# Changes to a minibinder against PhoP

The target was the alkaline phosphatase synthesis transcriptional regulatory protein PhoP from Microbacterium.

Target sequence: MSRSATAATRTNGCGMSRVLLVDDDQDILTLTSIRLTRAGYEVTTCADGEAGLAAIRRDRPHVALLDWMMPGLDGLQVAEAVRADPEIAGTRLALMTARPDAERTGFADEHGLDRVMIKPVSRQDLLAAVAALCAEC

Starting binder sequence: SLSPEERKLRALLAVYELEEVLEEFVEKGELSEKDARRLFEISFRFGRELGRSRNKRKIEELFEAIEKFAGGNKAIYRFLEILKEKFLNQ

The two are predicted to dock like this:
Amino acid sequence: MSRSATAATRTNGCGMSRVLLVDDDQDILTLTSIRLTRAGYEVTTCADGEAGLAAIRRDRPHVALLDWMMPGLDGLQVAEAVRADPEIAGTRLALMTARPDAERTGFADEHGLDRVMIKPVSRQDLLAAVAALCAEC
Amino acid sequence: SLSPEERKLRALLAVYELEEVLEEFVEKGELSEKDARRLFEISFRFGRELGRSRNKRKIEELFEAIEKFAGGNKAIYRFLEILKEKFLNQ
């Protein structure tokens, strides 16, 4: 019975955390992957929302970092699909977006997100956010 | 002989290293966080430009913009020297 999200905290430490990056900008994927890999995370990248959702279902990453505006499934639609699927609903989700309207109070909760970051995201802010999301398990 | 993907990776690795330099300047109080963020954004544009093409004139224009931005700040000039070394003096 895998309903217990608390069992995952005993099997997934932050030093072993897997992070999925979903963004249609290859430069962002590359730089962000460098930042996270150098910090000791295992990183997988996807260039669109459909691939990202499929990777979440397949690989069960601890944290997924989602761009909002992507062709096809956008980042909010991916988050909605994750929260609607009991097998992956516990995935930690952060939105990384250039859109400032994502900063308004309540936006993250309304869309099932654990965190919102506005691009450009500094290395220090990125690493702090991912570490905090990993610690919540 | 480098593929476009390899050139992009190397350029963005250089951008990553330049960000570490900027973080050190901020930690020492030599540069504000605001200026560091701006210089990082400029450095990222360098990495994108070098990955797409080797347009030397656009790169020199970005160096000139940093110089005008510097306003006598020695840390920005030191950063500019490091940037030039990573992108021009291979």
């Amino acid at each position: 019975m895998s309903r217990s999200a608390t069992a995952a905290t005993r099997t997934n430490g932050c030093g072993m955390s897997r992070v999925l990056l979903v963004d249609d900008d290859q430069d962002i994927l590359t730089l962000t992957s460098i930042r996270l890999t150098r910090a000791g995370y295992e990183v997988t990248t996807c260039a669109d929302g459909e691939a990202g959702l499929a990777a979440i279902r397949r690989d069960r990453p601890h944290v997924a970092l989602l761009d909002w505006m992507m062709p096809g499934l956008d980042g909010l639609q991916v988050a909605e699909a994750v929260r609607a699927d009991p097998e992956i609903a516990g995935t930690r989700l952060a939105l990384m977006t250039a859109r400032p309207d994502a900063e308004r109070t309540g936006f993250a909760d309304e869309h099932g997100l654990d965190r919102v970051m506005i691009k450009p995201v500094s290395r220090q802010d990125l690493l702090a956010a991912v570490a905090a999301l990993c610690a919540e398990c | 002989s480098l593929s476009p993907e390899e050139r992009k990776l190397r350029a963005l690795l250089a951008v990553y290293e330049l960000e570490e330099v900027l973080e050190e300047f901020v930690e020492k109080g030599e540069l504000s966080e605001k200026d560091a963020r701006r210089l990082f954004e400029i450095s990222f544009r360098f990495g994108r430009e070098l990955g797409r093409s080797r347009n030397k004139r656009k790169i020199e224009e970005l160096f000139e913009a940093i110089e005008k931005f510097a306003g006598g700040n020695k840390a920005i000039y030191r950063f500019l020297e490091i940037l030039k070394e990573k992108f021009l003096n291979q």

All structures and binding effects here are model predictions, and experiments might show something different.

## Tyr16 to Thr, Glu19 to Arg

Changing the binder's tyrosine 16 to threonine and glutamate 19 to arginine was predicted to weaken binding greatly. The mutant could not be placed reliably on the target. In the starting design, Tyr16 on the first helix lay against the target's Ile34, Arg35, Arg38 and Arg123, while Glu19 formed a salt bridge with Arg35. Threonine probably could not fill the ring's space, and the new arginine may have been repelled.

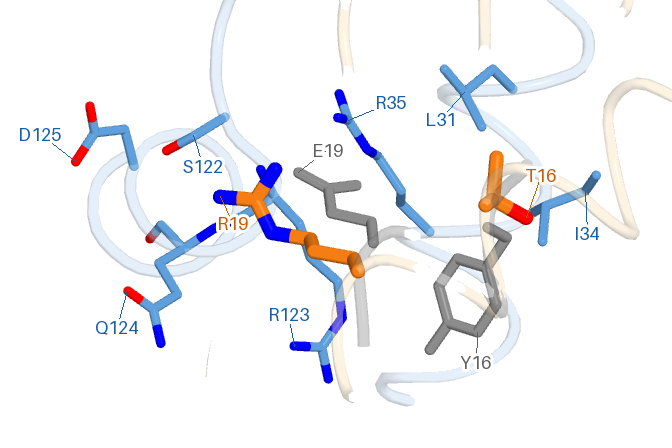
Tyr16 to Thr and Glu19 to Arg, overlaid on the earlier pose near Ile34, Arg35 and Arg123, with old side chains gray, new ones orange and target residues blue. The close-ups each come from a single predicted structure, whose polar contacts are dashed; the text counts only contacts that most of the models share.

## Lys8 to Arg, Leu9 to Tyr

Lysine 8 to arginine with leucine 9 to tyrosine was predicted to strengthen binding. Arg8 kept lysine's salt bridge to the target's Asp27 and also reached Gln26 and Thr30. Tyr9 rested on the target's Ile34, which leucine had only grazed. Broader coverage of this target helix plausibly outweighed the loss of Tyr16's hydrogen bond to the target's Arg123. This mutant became the best design so far.

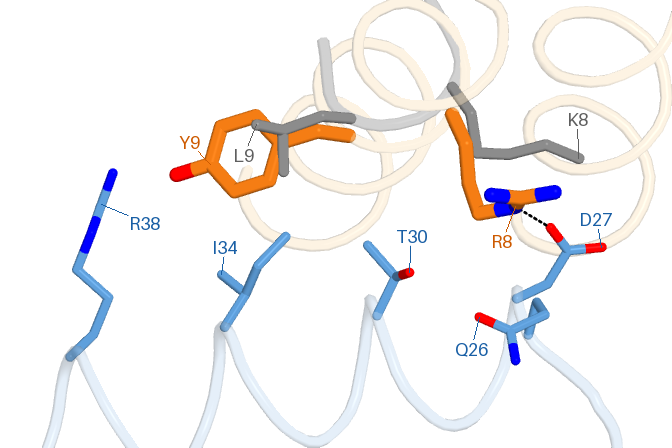
Lys8 to Arg and Leu9 to Tyr beside the target's Gln26, Asp27, Thr30 and Ile34.

## Arg37 to Leu, Phe44 to Met

On the binder's second helix, arginine 37 to leucine and phenylalanine 44 to methionine left predicted binding about the same. Leu37 met the target's Pro120, whereas arginine had lacked a lasting partner. Met44 retained the ring's contacts with the target's Asp27 and Leu31 but lost Ile28. Small gains and losses may have cancelled, and neither change was kept.

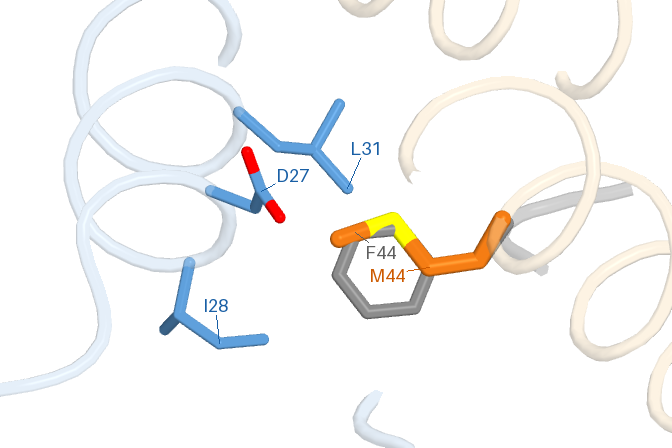
Phe44 to Met beside the target's Asp27, Ile28 and Leu31.

## Glu23 to Trp, Phe44 to Leu

Predicted binding weakened sharply with glutamate 23 to tryptophan and phenylalanine 44 to leucine. No dependable model of the complex emerged. Tryptophan could not replace Glu23's salt bridge to the target's Arg123, and leucine may have fitted the surface around the target's Ile28 and Leu31 less well than phenylalanine or the flexible methionine.

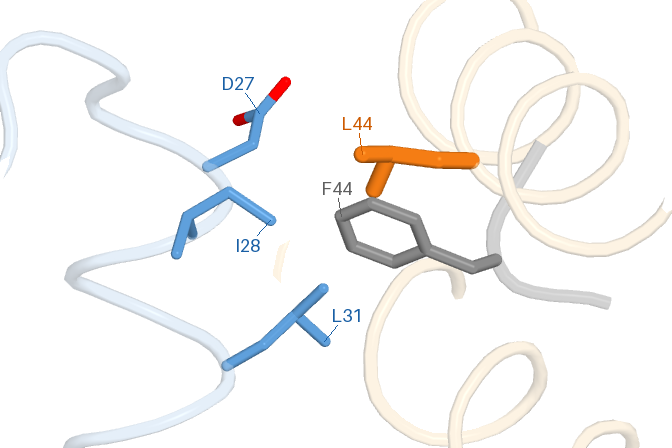
Phe44 to Leu with the target's Asp27, Ile28 and Leu31.

## Tyr9 to Leu, Phe40 to Tyr

The mutant carrying tyrosine 9 to leucine and phenylalanine 40 to tyrosine was predicted to weaken binding substantially. Leu9 again only brushed the target's Thr30 and Ile34. Tyr40 hydrogen-bonded to the target's Arg35 and touched Pro120, but gave up phenylalanine's contact with Leu31, as did the binder's Val15. New polar contacts apparently did not make up for uncovering this hydrophobic patch.

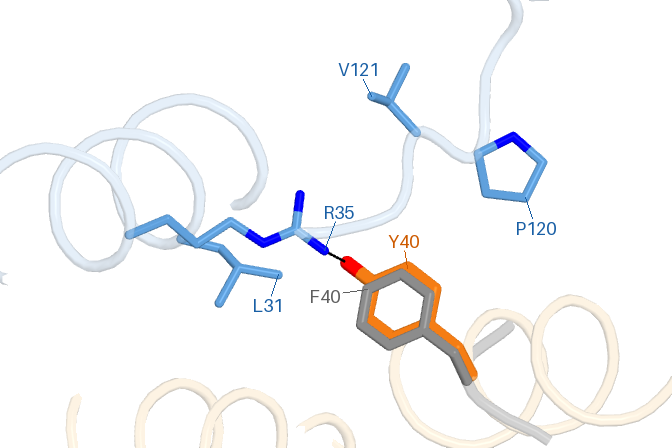
Phe40 to Tyr among the target's Leu31, Arg35 and Pro120.

## Arg8 to Met, Leu13 to Glu, Tyr16 to Glu

Arginine 8 to methionine, leucine 13 to glutamate and tyrosine 16 to glutamate together were predicted to weaken binding greatly. Both glutamates formed salt bridges with the target's Arg38, and Glu16 also paired with Arg123. However, Met8 could not keep the bridge to the target's Asp27, position 13 left Ile34, and the binder's Val15 and Phe40 lost Leu31. Matching the arginines' charge seemed a poor trade for these contacts.

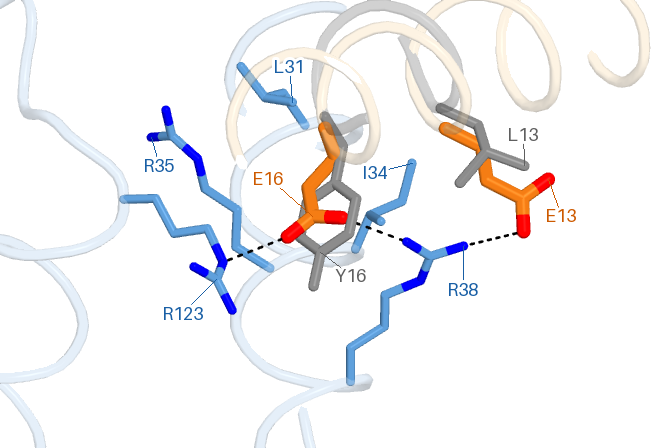
Tyr16 to Glu and Leu13 to Glu near the target's Ile34, Arg35, Arg38 and Arg123.

## Arg37 to His, Phe44 to Met

Arginine 37 to histidine with phenylalanine 44 to methionine made little difference to predicted binding. His37 reached the target's Pro120, as leucine had, and Met44 again held Asp27 and Leu31 without Ile28. Methionine thus appeared tolerable here, but the best design so far stayed unchanged.

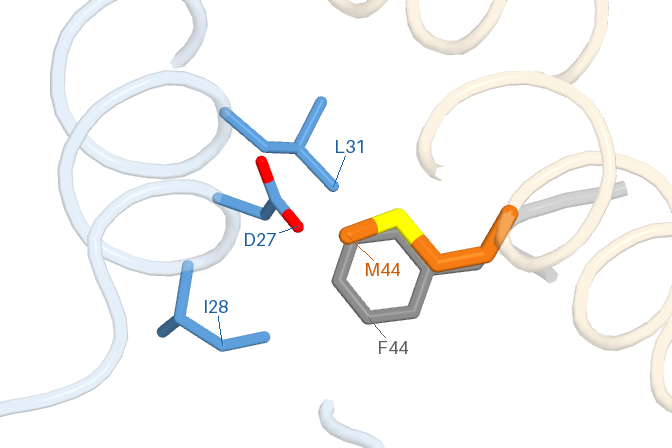
Phe44 to Met next to the target's Asp27, Ile28 and Leu31.

## Tyr9 to Ile, Leu13 to Asp

Tyrosine 9 to isoleucine and leucine 13 to aspartate were predicted to weaken binding. Both original side chains had leaned on the target's Ile34. Ile9 made only glancing contact, while Asp13 exchanged Ile34 for a salt bridge with the target's Arg38. The binder's Arg8 gained hydrogen bonds and Glu20 gained a salt bridge, but the lost hydrophobic cover probably mattered more.

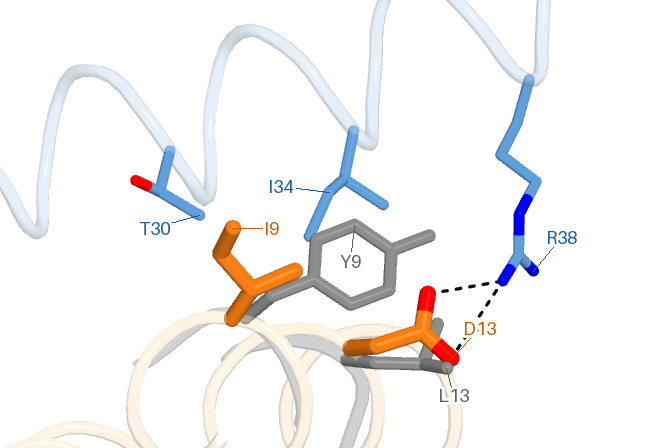
Leu13 to Asp and Tyr9 to Ile around the target's Thr30, Ile34 and Arg38.

## Leu13 to Glu, Tyr16 to Asp

A large drop in predicted binding followed leucine 13 to glutamate and tyrosine 16 to aspartate. Both new residues still touched the target's Ile34, and Asp16 formed salt bridges with Arg35, Arg38 and Arg123. What disappeared was the ring's snug fit against those arginines. Exposed salt bridges compete with water, so they may have been worth less than the surface tyrosine had buried.

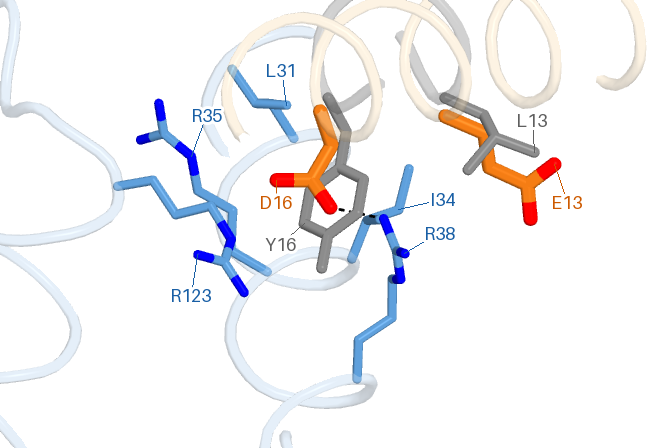
Tyr16 to Asp and Leu13 to Glu facing the target's Ile34, Arg35, Arg38 and Arg123.

## Leu12 to Met, Glu20 to Leu, Lys74 to Pro

Leucine 12 to methionine, glutamate 20 to leucine and lysine 74 to proline were together predicted to strengthen binding. Met12 touched the same target residues as leucine: Asp27, Thr30 and Leu31. Leu20 settled against the target's Arg123, where glutamate had made no consistent contact, perhaps exploiting the arginine's hydrocarbon stem. Position 74, on the fourth helix, had no lasting target contact before or after, and the binder's Phe44 lost the target's Ile28.

Leu20 offered the most visible explanation, but no change was tested alone. All three were carried forward in the new best design so far.

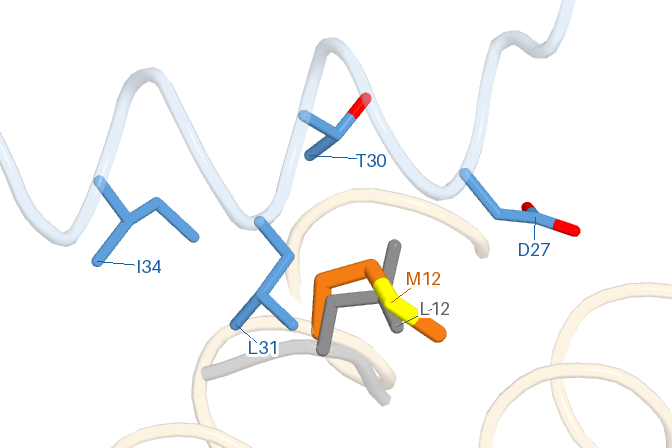
Leu12 to Met against the target's Asp27, Thr30 and Leu31.

## Arg8 to Lys, Met12 to Leu, Tyr16 to Asp

Arginine 8 to lysine, methionine 12 to leucine and tyrosine 16 to aspartate were predicted to weaken binding considerably. Lys8 kept the bridge to the target's Asp27 but lost Gln26 and Thr30, and the binder's Leu12 and Val15 no longer reached Leu31. Asp16 touched the target's Ile34 and paired with Arg38, leaving Arg35 and Arg123 behind. Since Lys8 and Leu12 had both been in the starting design, the missing ring was a likely contributor.

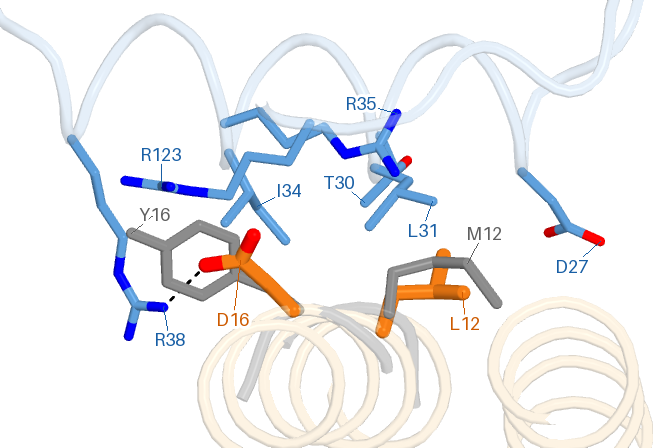
Tyr16 to Asp and Met12 to Leu with the target's Leu31, Ile34, Arg35, Arg38 and Arg123.

## Tyr16 to Asp, Glu19 to Asp, Glu41 to Met

With tyrosine 16 to aspartate, glutamate 19 to aspartate and glutamate 41 to methionine, predicted binding was far weaker. Asp16 paired with the target's Arg35 and Arg38 but lost Ile34. Asp19 preserved the Arg35 salt bridge and a hydrogen bond to the backbone of the target's Arg123, yet no longer nestled against that residue. Met41 touched the target's Pro120 just as glutamate had. The shortened side chains probably left the interface underfilled.

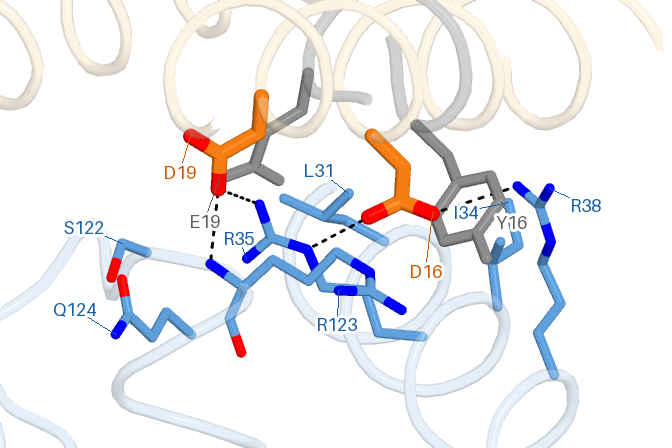
Tyr16 to Asp and Glu19 to Asp near the target's Ile34, Arg35, Arg38 and Arg123.

## Arg37 to Phe, Arg48 to Gln

Predicted binding hardly moved with arginine 37 to phenylalanine and arginine 48 to glutamine. Phe37 gained contact with the target's Pro120 and Ser122. Gln48 replaced salt bridges to the target's Asp25 and Asp27 with a hydrogen bond to Asp27. Either the effects offset each other or both were small, and the mutant was not kept.

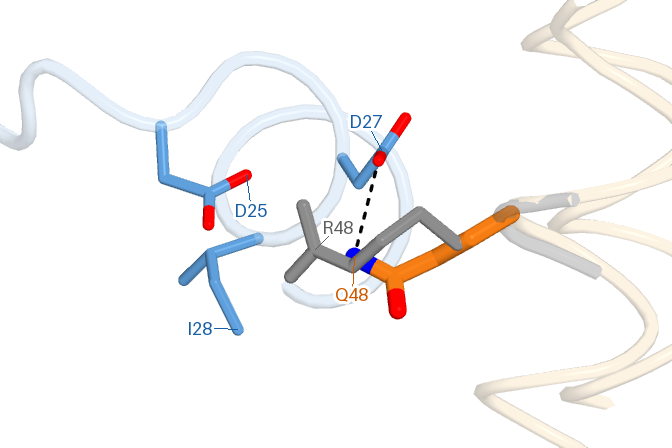
Arg48 to Gln beside the target's Asp25 and Asp27.

## Tyr16 to Trp, Phe40 to Glu

Tyrosine 16 to tryptophan with phenylalanine 40 to glutamate was predicted to weaken binding severely. The binder's position on the target became uncertain. Glutamate put a charge where Phe40 had covered the target's Leu31, and tryptophan may have been too bulky for tyrosine's site. The pairing left open whether tryptophan alone would be tolerated.

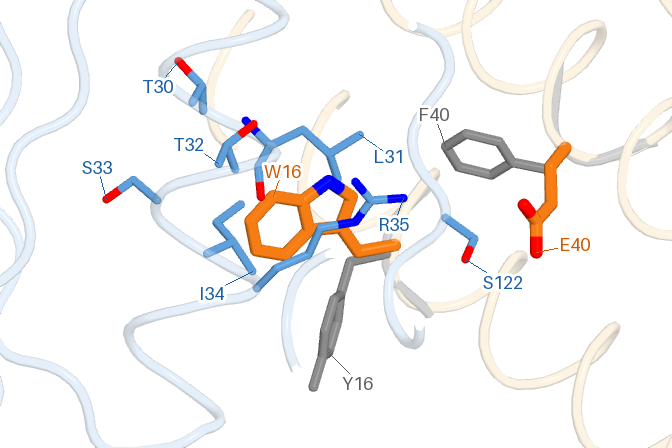
Tyr16 to Trp and Phe40 to Glu, overlaid on the earlier pose near the target's Leu31, Ile34 and Arg35.

## Leu13 to Lys, Val15 to Thr, Glu23 to Leu

Leucine 13 to lysine, valine 15 to threonine and glutamate 23 to leucine were predicted to weaken binding greatly. No trustworthy bound arrangement was found. The changes put polar groups where the binder had met the target's Ile34 and Leu31, and removed the acid that paired with Arg123. Lys13 may also have been repelled by the target's Arg38.

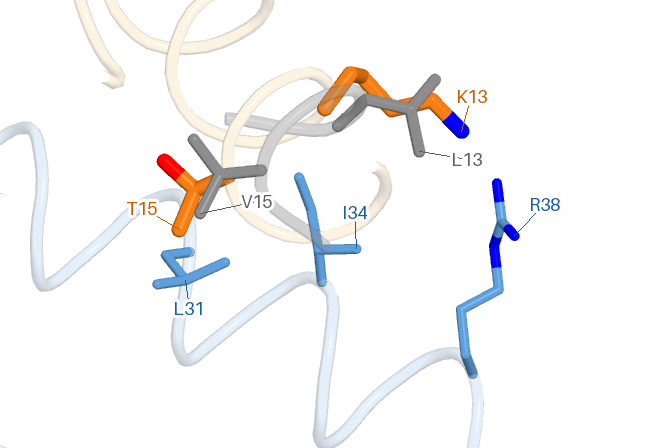
Leu13 to Lys and Val15 to Thr, overlaid on the earlier pose by the target's Leu31, Ile34 and Arg38.

## Met12 to Leu, Tyr16 to Asp, Glu41 to Arg

Methionine 12 to leucine, tyrosine 16 to aspartate and glutamate 41 to arginine were predicted to weaken binding by a wide margin. Leu12 lost the target's Leu31, while Arg41 kept the contact with Pro120. Asp16 held the target's Ile34 and bridged to Arg38 but lost Arg35 and Arg123, again suggesting that a small acid could not substitute for the ring.

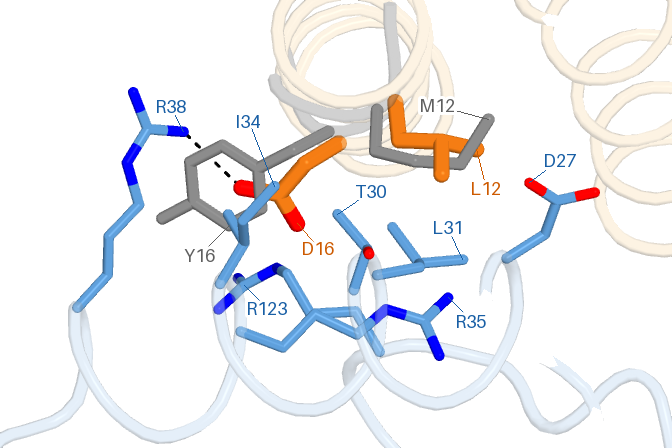
Tyr16 to Asp and Met12 to Leu alongside the target's Leu31, Ile34, Arg35, Arg38 and Arg123.

## The resulting design and what the predictions favored

The best design overall carried lysine 8 to arginine, leucine 9 to tyrosine, leucine 12 to methionine, glutamate 20 to leucine and lysine 74 to proline. Its modelled interface was confident, and it was predicted to bind far more strongly than the starting design.

Final binder sequence: SLSPEERRYRAMLAVYELELVLEEFVEKGELSEKDARRLFEISFRFGRELGRSRNKRKIEELFEAIEKFAGGNPAIYRFLEILKEKFLNQ

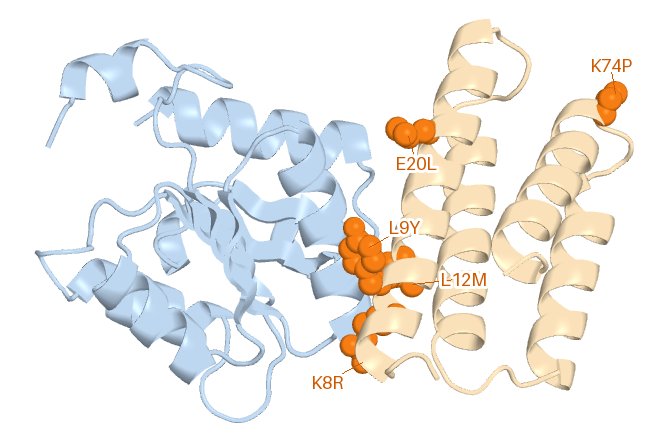
The whole final complex, with the target pale blue, the binder pale orange and side chains that differ from the start as orange spheres.

The predictions favored hydrophobic cover over the target's Leu31 and Ile34. The binder's Met12, Val15 and Phe40 covered the former, helped by phenylalanine or methionine at 44, while Tyr9, Leu13 and Tyr16 covered the latter. Tyr16 also lay among the target's arginines, and every mutant replacing it fared far worse, although each carried other changes.

Around that core, the favored design matched charges. The binder's Arg8, Arg48 and Arg52 faced the target's Asp27, and Glu19 and Glu23 paired with the target's Arg35 and Arg123, respectively, with Leu20 resting against Arg123. Binder positions 37 and 48 looked more forgiving.

The predictions argued against polar replacements at binder positions 13 and 40, against losing the acids at 19 and 23, and above all against trading Tyr16 for an acid, even when that added salt bridges.